The target is the thiol reductase thioredoxin from Exiguobacterium.

Target sequence: MATFQELTSIEAVRDFYLKQSASFIYISSPGCGVCASLFPQIEPILTNHPEFRSAHVDLSIVPGIVGEFSVFTAPALLFFFQGKEIHREARIVPIEPFTRKVEQLSRLVASIN

Starting nanobody, numbered sequentially along the chain: DVQLVESGGGLVQAGGSLRLSCAASGFTFSDLMMYWGRQAPGKGREWVSGIVLDNGRTAYASSVKGRFTISRDNAKNTLYLQMNNLKPEDTALYYCAKLSNDANGTLYWGQGTQVTVSS

Computed backbone of the complex, before any changes:
Amino acid sequence: MATFQELTSIEAVRDFYLKQSASFIYISSPGCGVCASLFPQIEPILTNHPEFRSAHVDLSIVPGIVGEFSVFTAPALLFFFQGKEIHREARIVPIEPFTRKVEQLSRLVASIN
Amino acid sequence: DVQLVESGGGLVQAGGSLRLSCAASGFTFSDLMMYWGRQAPGKGREWVSGIVLDNGRTAYASSVKGRFTISRDNAKNTLYLQMNNLKPEDTALYYCAKLSNDANGTLYWGQGTQVTVSS
């Protein structure tokens, strides 16, 4: 099972995605029904792809995320490679296409190492 | 349902101050954050500062940190942006916005208030 690290400051967020070769950040908020229902479906997918270091951020704890990534909706799902954003999903995330996208990104990341 | 009305903009000389207000109505318990954004002519929208409704946490863009202060008066349902030491690059249409945590992640914007900083 992939361990989702909880990030609680904007400095921790920057450290995380800038220092990892490949990373994933799940951005949610408290009281977001979509965030709560989606995360259990996303987590096992990322567990199958440990090459992506995975983290979770709560917008109510780290409001600077809005400015850092131009995230104006929750949930937001961001992928990074070598400190740069390579893909994002937001709001409504169909699981089957998302799973295929993660497999595609995983192959890309592995081929460039 | 949600209405946001900005005011307090104007023409000011560099080094001056302005206080923007955003009168808000139609709040729901699912609302997460209010923030100020700005859009200079021919530029994309830039996030300026935000405040979380439940816990009062604030954040600022690096370009305004130390010069701008966001605050909220819950009794008046009003968001404020105190802008000090204004610079010509702060010239923009300033918007208040509300991020909702409902299924659509709906954002509500006001009409905006113009701030023009002359050198």
């Amino acid at each position: 099972m992939a361990t989702f690290q909880e990030l609680t400051s904007i400095e921790a967020v920057r450290d995380f995605y800038l220092k990892q070769s490949a990373s994933f950040i799940y951005i949610s908020s408290p009281g977001c029904g979509v965030c709560a229902s989606l995360f259990p479906q996303i987590e096992p997918i990322l567990t199958n792809h440990p090459e992506f270091r995975s983290a979770h951020v709560d917008l109510s704890i780290v409001p600077g995320i809005v400015g850092e990534f131009s995230v104006f909706t929750a949930p937001a799902l961001l992928f990074f490679f070598q400190g740069k954003e390579i893909h994002r999903e937001a709001r409504i995330v169909p699981i089957e296409p998302f799973t295929r996208k993660v497999e595609q990104l995983s192959r890309l990341v592995a081929s460039i190492n | 349902d949600v209405q946001l009305v900005e005011s307090g903009g104007g023409l000011v000389q560099a080094g001056g101050s302005l206080r923007l207000s955003c009168a808000a109505s139609g709040f729901t318990f699912s609302d997460l954050m209010m923030y100020w954004g700005r859009q200079a002519p021919g530029k994309g929208r830039e996030w300026v500062s935000g405040i979380v409704l439940d816990n009062g946490r604030t954040a600022y863009a690096s370009s305004v940190k130390g010069r701008f202060t966001i605050s909220r008066d819950n009794a008046k349902n009003t968001l404020y942006l105190q802008m000090n030491n204004l610079k010509p690059e702060d010239t923009a249409l300033y918007y208040c916005a509300k991020l909702s945590n409902d299924a659509n992640g709906t954002l509500y914007w006001g009409q905006g208030t113009q701030v023009t900083v002359s050198s």

All structures and binding effects described here come from predictions, not measurements.

## Mutant 1: positions 35 and 105

The first mutant changed Y to F at position 35 and G to H at position 105. The binder's Y35 lay against target F72, while G105 only grazed target F72 and T73.

Predicted affinity was higher than for the starting design, and this mutant became the parent for further changes. F35 kept the contact with F72, and H105 hydrogen-bonded to target S29 and rested against T73 and A74. Histidine may have filled space that glycine left empty, though neither change was tested alone.

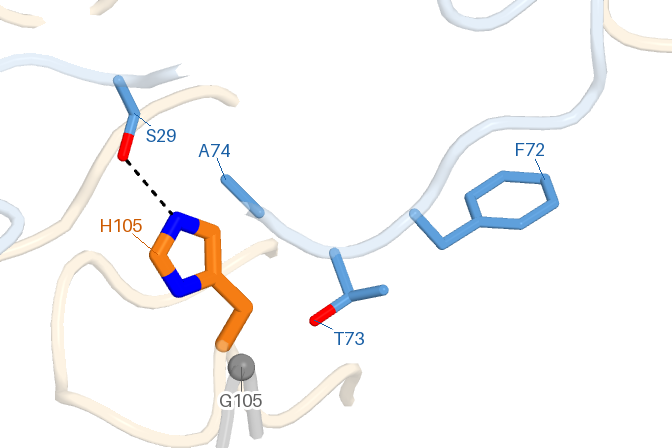
G to H at position 105, with the old residue in gray, the new one in orange, and target S29, F72, T73 and A74 in blue. Only one of the repeated predictions is pictured each time, with dashes for its possible hydrogen bonds; only those that persist from model to model count as bonds in the text.

## Mutant 2: positions 52 and 57

Next came V to Q at position 52 and R to L at position 57, both in CDR2. V52 had sat against target S60 and P63, and R57 against I61.

Following these changes, modelled binding was severely impaired, with no reliable placement on the target. A compact, nonpolar valine suits a proline ring, so the longer, polar glutamine may have fitted poorly. Losing the arginine could also have mattered.

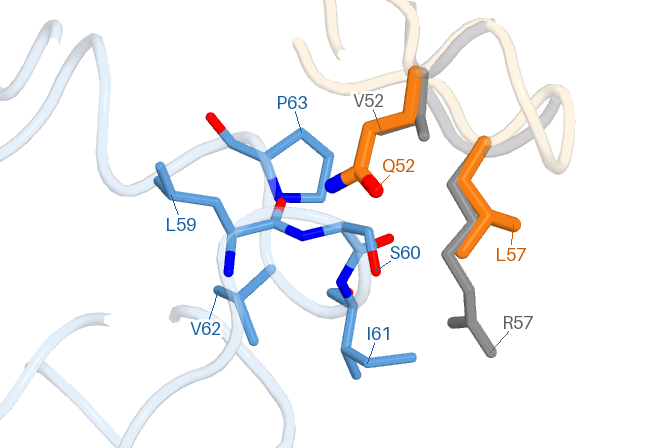
V to Q at position 52 and R to L at 57, overlaid on the parent's pose near target S60, I61 and P63.

## Mutant 3: positions 52 and 55

This mutant paired V to S at position 52 with N to L at position 55. V52 had touched target S60 and P63, and N55 had hydrogen-bonded to the S60 backbone.

The pair appeared to leave predicted affinity far lower, and no dependable pose emerged. Leucine's side chain cannot hydrogen-bond and serine offers little nonpolar surface, so two neighboring holds may have gone at once.

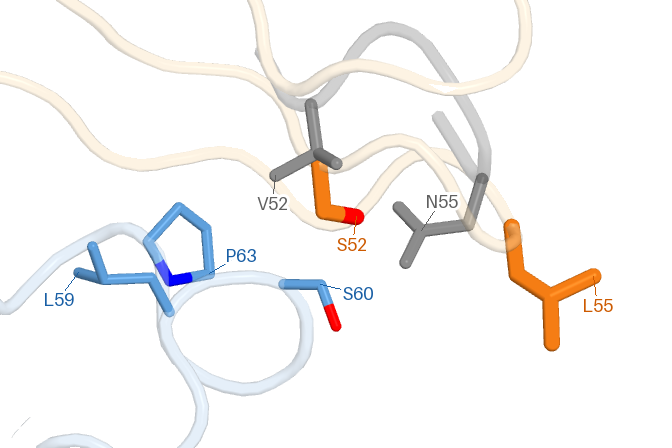
V to S at position 52 and N to L at 55, beside target L59, S60 and P63.

## Mutant 4: positions 33, 57, 58 and 101

The changes were M to L at position 33, R to F at 57, T to M at 58 and N to Y at 101. M33 had contacted target P63 and V66, R57 had met I61, T58 had brushed P63, and N101 had hydrogen-bonded to the P30 backbone.

Computed affinity was far below the parent's. With four changes and no trustworthy structure, the cause remained open.

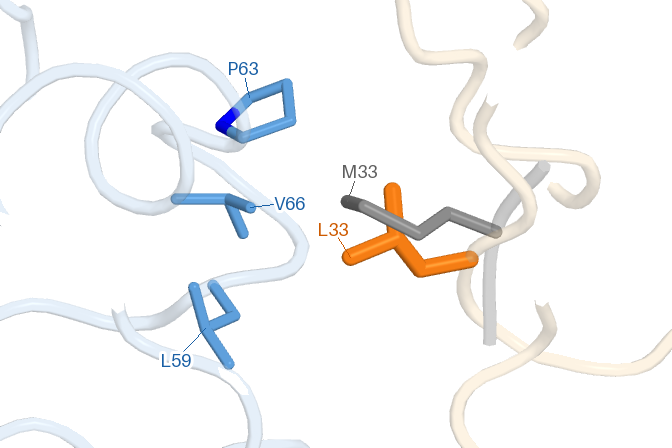
M to L at position 33, with target L59, P63 and V66.

## Mutant 5: positions 33, 35, 59 and 101

M to L at position 33 and N to Y at 101 returned, joined by F to L at 35 and A to F at 59. On the target, M33 had touched P63 and V66, N101 the P30 backbone, F35 residue F72, and A59 residue P63.

The complex showed greatly impaired binding in the prediction, and its geometry was uncertain. The two changes shared with mutant 4 were suspects, but phenylalanine could also have crowded target P63.

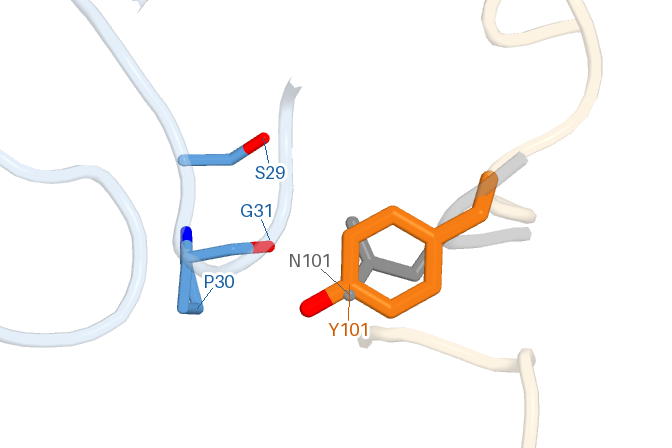
N to Y at position 101, overlaid on the parent's pose near target S29, P30 and G31.

## Mutant 6: positions 29, 35, 99 and 104

This mutant changed F to S at position 29, F to H at 35, L to M at 99 and N to L at 104. Binder F35 and L99 had both leaned on target F72, N104 had skimmed T73 and R91, and binder F29 had no consistent contact.

Together they left expected affinity higher, and all four passed into the new parent. M99 reached target T73 as well as F72, H35 met V66, and L104 grazed R91. Methionine's longer reach may have helped, but H105 lost its hold on target S29, T73 and A74, so the contacts did not fully explain the gain.

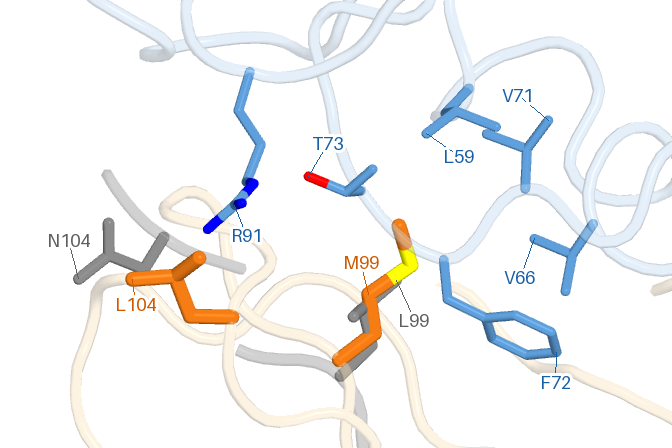
L to M at position 99 and N to L at 104, near target F72, T73 and R91.

## Mutant 7: positions 32, 57, 101 and 106

Here the changes were L to D at position 32, R to K at 57, N to Y at 101 and T to R at 106. L32 had rested on target P30 and L59, and R57 on I61 and P63. N101 had hydrogen-bonded to target S29 and the P30 backbone, while T106 had no steady partner.

Predicted affinity was far lower than the parent's, without a credible pose. Placing a charge against nonpolar residues was one plausible cost, and disturbing N101's hydrogen bonds was another.

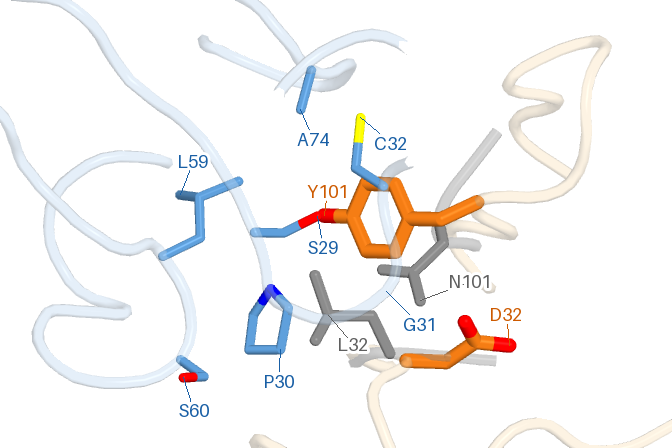
N to Y at position 101 and L to D at 32, near target S29, P30 and L59.

## Mutant 8: positions 57 and 103

R to K at position 57 was now combined with A to P at position 103. R57 had lain along target I61 and P63, and A103 had lightly touched F72 and T73.

Following these changes, modelled binding was about the same, and the parent was retained. K57 kept both contacts and added a hydrogen bond to the target's I61 backbone. P103 met target V34 and R91, with its backbone hydrogen-bonded to R91. Lysine seemed a workable stand-in for the similarly long, positive arginine, but the extra contacts brought no clear benefit.

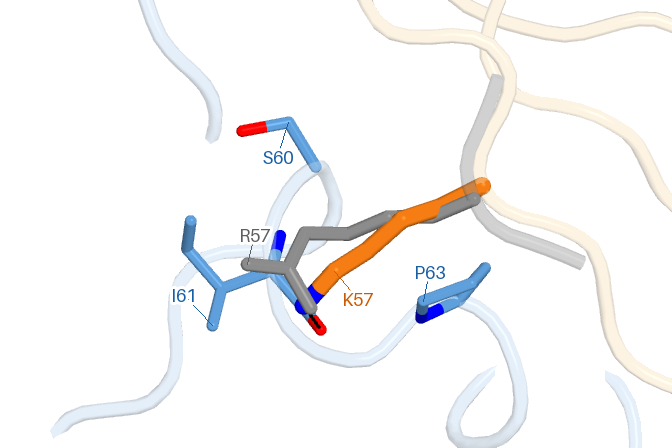
R to K at position 57, with target S60, I61 and P63.

## Mutant 9: positions 32 and 99

This mutant changed L to Y at position 32 and M back to L at position 99. L32 had contacted target P30 and L59, and M99 had covered F72 and T73.

The pair left computed affinity far lower. Y32 kept leucine's partners and added target S29, and H105 gained target C32 and A74, but L99 only brushed target L59, F72 and T73. Looser packing around F72 may have outweighed the additions, or tyrosine may have been too bulky at 32.

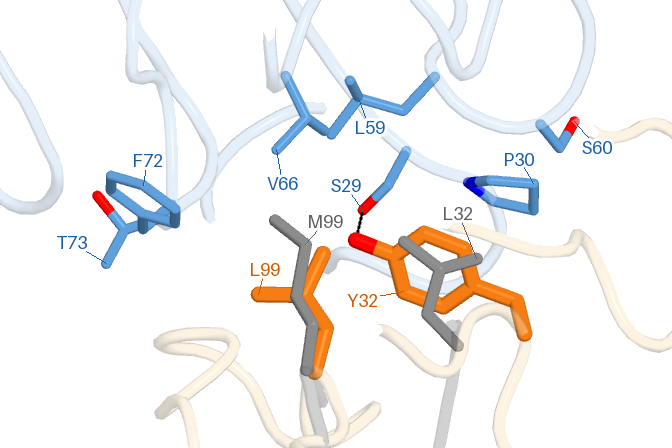
L to Y at position 32 and M to L at 99, near target P30, L59, F72 and T73.

## Mutant 10: positions 54, 99 and 103

The changes were D to S at position 54, M to Y at 99 and A to M at 103. M99 had pressed against target F72 and T73, which A103 only grazed, and D54 had no lasting contact.

Predicted affinity was higher than the parent's, and this mutant replaced it. Y99 held F72 and T73, M103 reached target V34 and I92, and S54 still lacked a steady partner. Elsewhere, L32 gained target S60, H35 gained F72 and H105 hydrogen-bonded to T73, while N101 lost its bond to target S29. An aromatic ring beside F72 and a long nonpolar side chain on a hydrophobic patch could both have contributed.

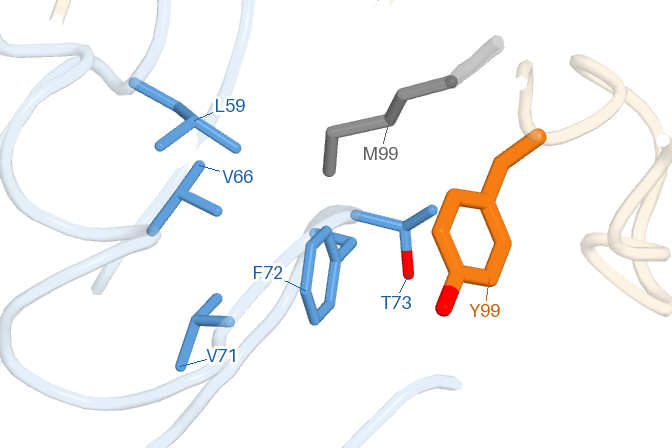
M to Y at position 99, near target V66, F72 and T73.

## Mutant 11: positions 32, 55, 57 and 58

Next were L to H at position 32, N to G at 55, R to E at 57 and T to Y at 58. L32 had touched target S29, L59 and S60, and N55 had bonded to the S60 backbone. R57 had met target I61 and P63, with T58 just brushing P63.

The modelled complex showed much poorer binding and a shifted pose. H32 met target P30, G55 and E57 had no stable contacts, and Y58 stayed marginal. M33 moved from target V66 to L59 and S60, W47 gained G64, and both H35 and W47 lost F72. Releasing the CDR2 contacts may have let the binder slide.

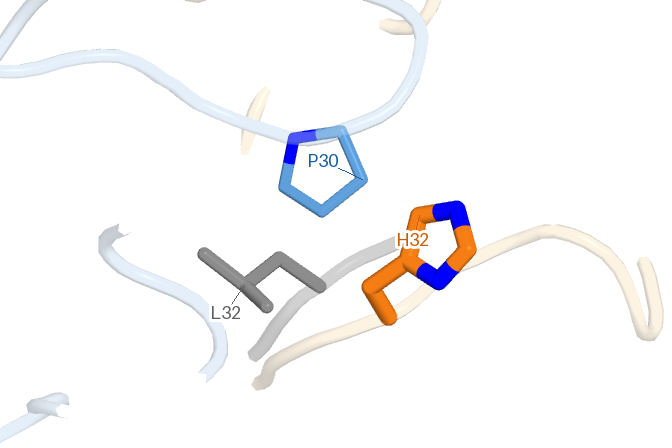
L to H at position 32 beside target P30, with the parent overlaid on the new pose.

## Mutant 12: positions 55, 59, 99 and 104

This mutant carried N to P at position 55, A to R at 59, Y to V at 99 and L to V at 104. N55 had bonded to the target's S60 backbone, A59 had touched P63, Y99 had covered F72 and T73, and L104 had skimmed R91.

These changes left expected affinity far lower, with no convincing pose. Proline cannot donate asparagine's hydrogen bond, and valine may have been too short to reach F72.

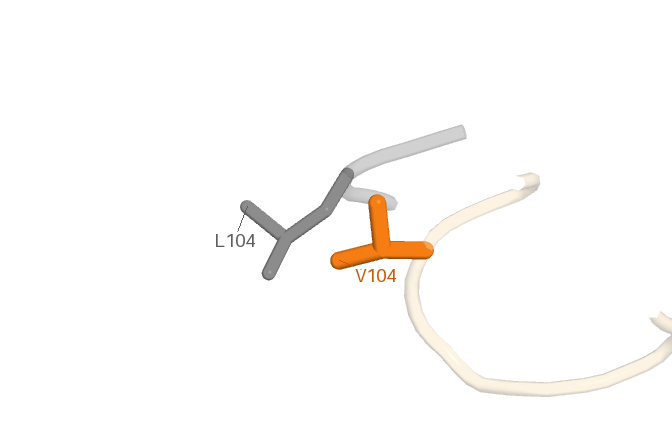
L to V at position 104, overlaid on the parent's pose, with no target residue close enough to draw.

## Mutant 13: positions 32, 57, 104 and 105

The changes were L to V at position 32, R to S at 57, L to I at 104 and H to W at 105. L32 had contacted target S29, L59 and S60, and R57 had met I61 and P63. L104 had grazed target R91, while H105 lay against R91 and T73, hydrogen-bonding to the latter.

Computed affinity was far below the parent's, and the binder could not be placed reliably. Shorter side chains at 32 and 57 may have left gaps, and tryptophan may have overfilled histidine's space.

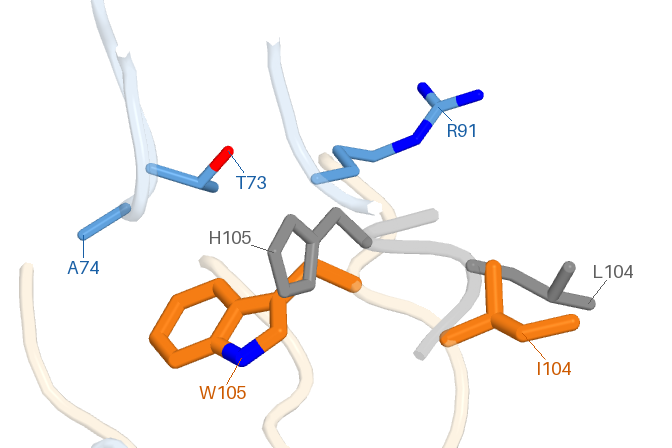
H to W at position 105 and L to I at 104, overlaid on the parent's pose near target T73, A74 and R91.

## Mutant 14: positions 52, 57, 99 and 103

This mutant changed V to I at position 52, R to K at 57, Y to R at 99 and M to F at 103. V52 had touched target S60 and P63, and R57 had met I61 and P63. Y99 had rested on target F72 and T73, and M103 on V34 and I92.

Predicted binding was sharply impaired, and the pose was unresolved. Since lysine at 57 had been tolerated in mutant 8, the charge at 99 or the added bulk at 52 and 103 seemed likelier causes.

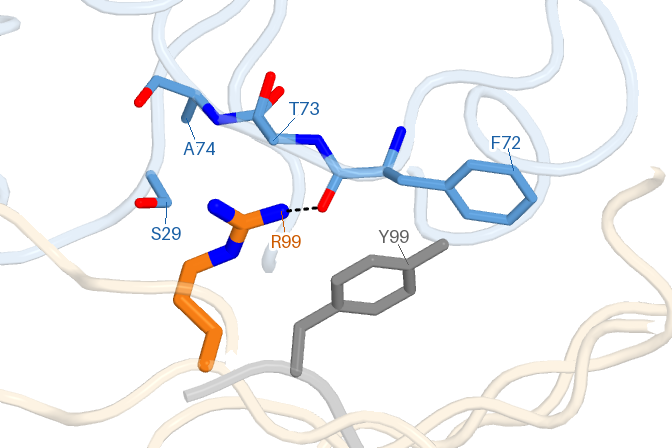
Y to R at position 99, with target S29, F72, T73 and A74.

## Mutant 15: positions 59 and 99

A to M at position 59 came with Y to D at position 99. A59 had sat against target P63, and Y99 against F72 and T73.

The two appeared to leave modelled affinity far lower, without a dependable structure. Short, charged aspartate was probably a poor partner for F72's ring, and methionine may not have fitted where alanine did.

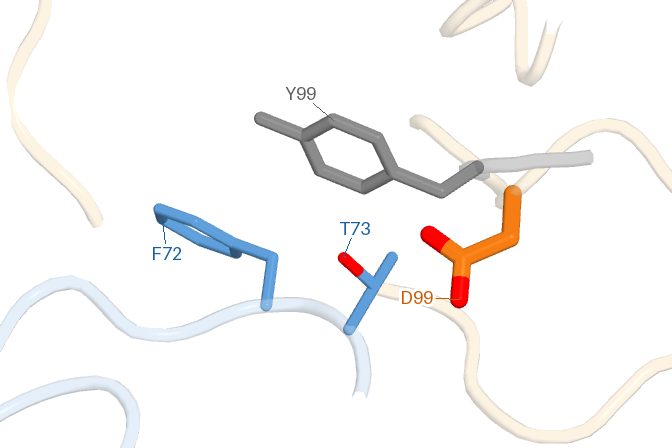
Y to D at position 99, overlaid on the parent's pose beside target F72 and T73.

## Mutant 16: positions 55, 58, 104 and 105

The changes were N to S at position 55, T to S at 58, L to G at 104 and H to P at 105. N55 had bonded to the target's S60 backbone, and H105 had bonded to T73 while touching T73 and R91. T58 and L104 had only brushed target P63 and R91, respectively.

Predicted affinity was much lower than the parent's. S55 and G104 had no steady contact, S58 stayed marginal, and P105 kept only R91. L107 gained target F72, but M103 lost V34 and I92. Both hydrogen bonds were gone, and glycine and proline may also have reshaped CDR3.

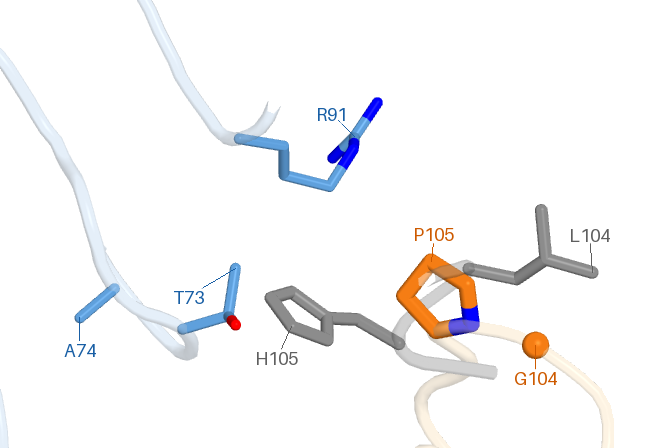
H to P at position 105 and L to G at 104, with target T73, A74 and R91.

## Mutant 17: positions 32, 55, 99 and 104

This mutant changed L to I at position 32, N to D at 55, Y to Q at 99 and L to F at 104. L32 had touched target S29, L59 and S60, and N55 had bonded to the S60 backbone. Y99 had covered target F72 and T73, and L104 had grazed R91.

Following these changes, computed binding was greatly impaired and the pose moved. F104 settled against target V34, R91 and I92, with a backbone-to-backbone hydrogen bond to A74. R57 bonded to the target's S60 backbone, and H105 to S29. However, I32 and Q99 made only glancing contacts, D55 had no steady one, M33 lost target V66, and H35 and W47 lost F72. The new contacts apparently could not replace that hydrophobic packing.

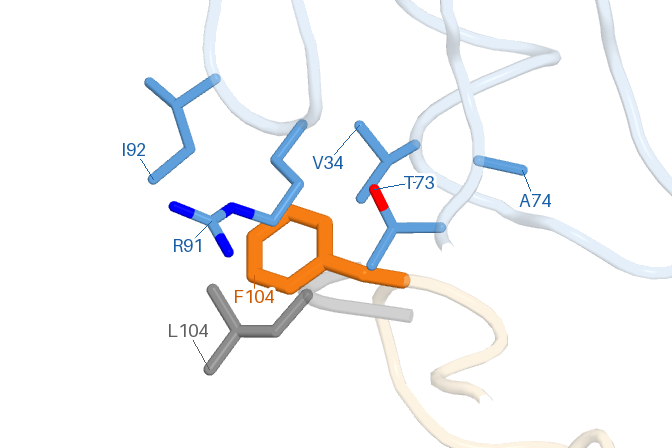
L to F at position 104 near target V34, A74, R91 and I92, with the parent overlaid on the new pose.

## What this target wants

Mutant 10 was the best design overall, with predicted binding far better than the starting nanobody's. It accumulated F to S at position 29, Y to H at 35, D to S at 54, L to Y at 99, A to M at 103, N to L at 104 and G to H at 105, and its interface was modelled with confidence.

Final sequence: DVQLVESGGGLVQAGGSLRLSCAASGFTSSDLMMHWGRQAPGKGREWVSGIVLSNGRTAYASSVKGRFTISRDNAKNTLYLQMNNLKPEDTALYYCAKYSNDMLHTLYWGQGTQVTVSS

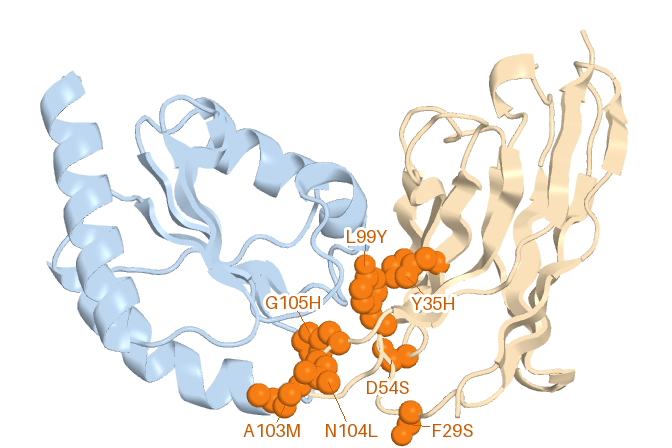
The final complex, with the target in pale blue, the binder in pale orange and side chains that differ from the start as orange spheres.

The predictions favor a binder that covers the target's nonpolar P63, V66 and F72. Binder M33, H35 and framework W47 shared that job with position 99, where tyrosine or methionine reached both F72 and T73. They also favor a long nonpolar side chain at 103 for target V34 and I92, and a hydrogen-bonding histidine at 105 beside T73.

Along the target's L59 to P63 stretch, the favored binder keeps leucine at 32, compact valine at 52, alanine at 59, a long positive side chain at 57, and asparagine at 55 to bond with the S60 backbone.

The predictions argue against charged or small residues at 99, bulk at 59, tyrosine at 101, and replacing L32, V52 or N55. Those changes always came with others, so each warning is an inference. Across the series, new contacts elsewhere never made up for a loosened hold on target F72.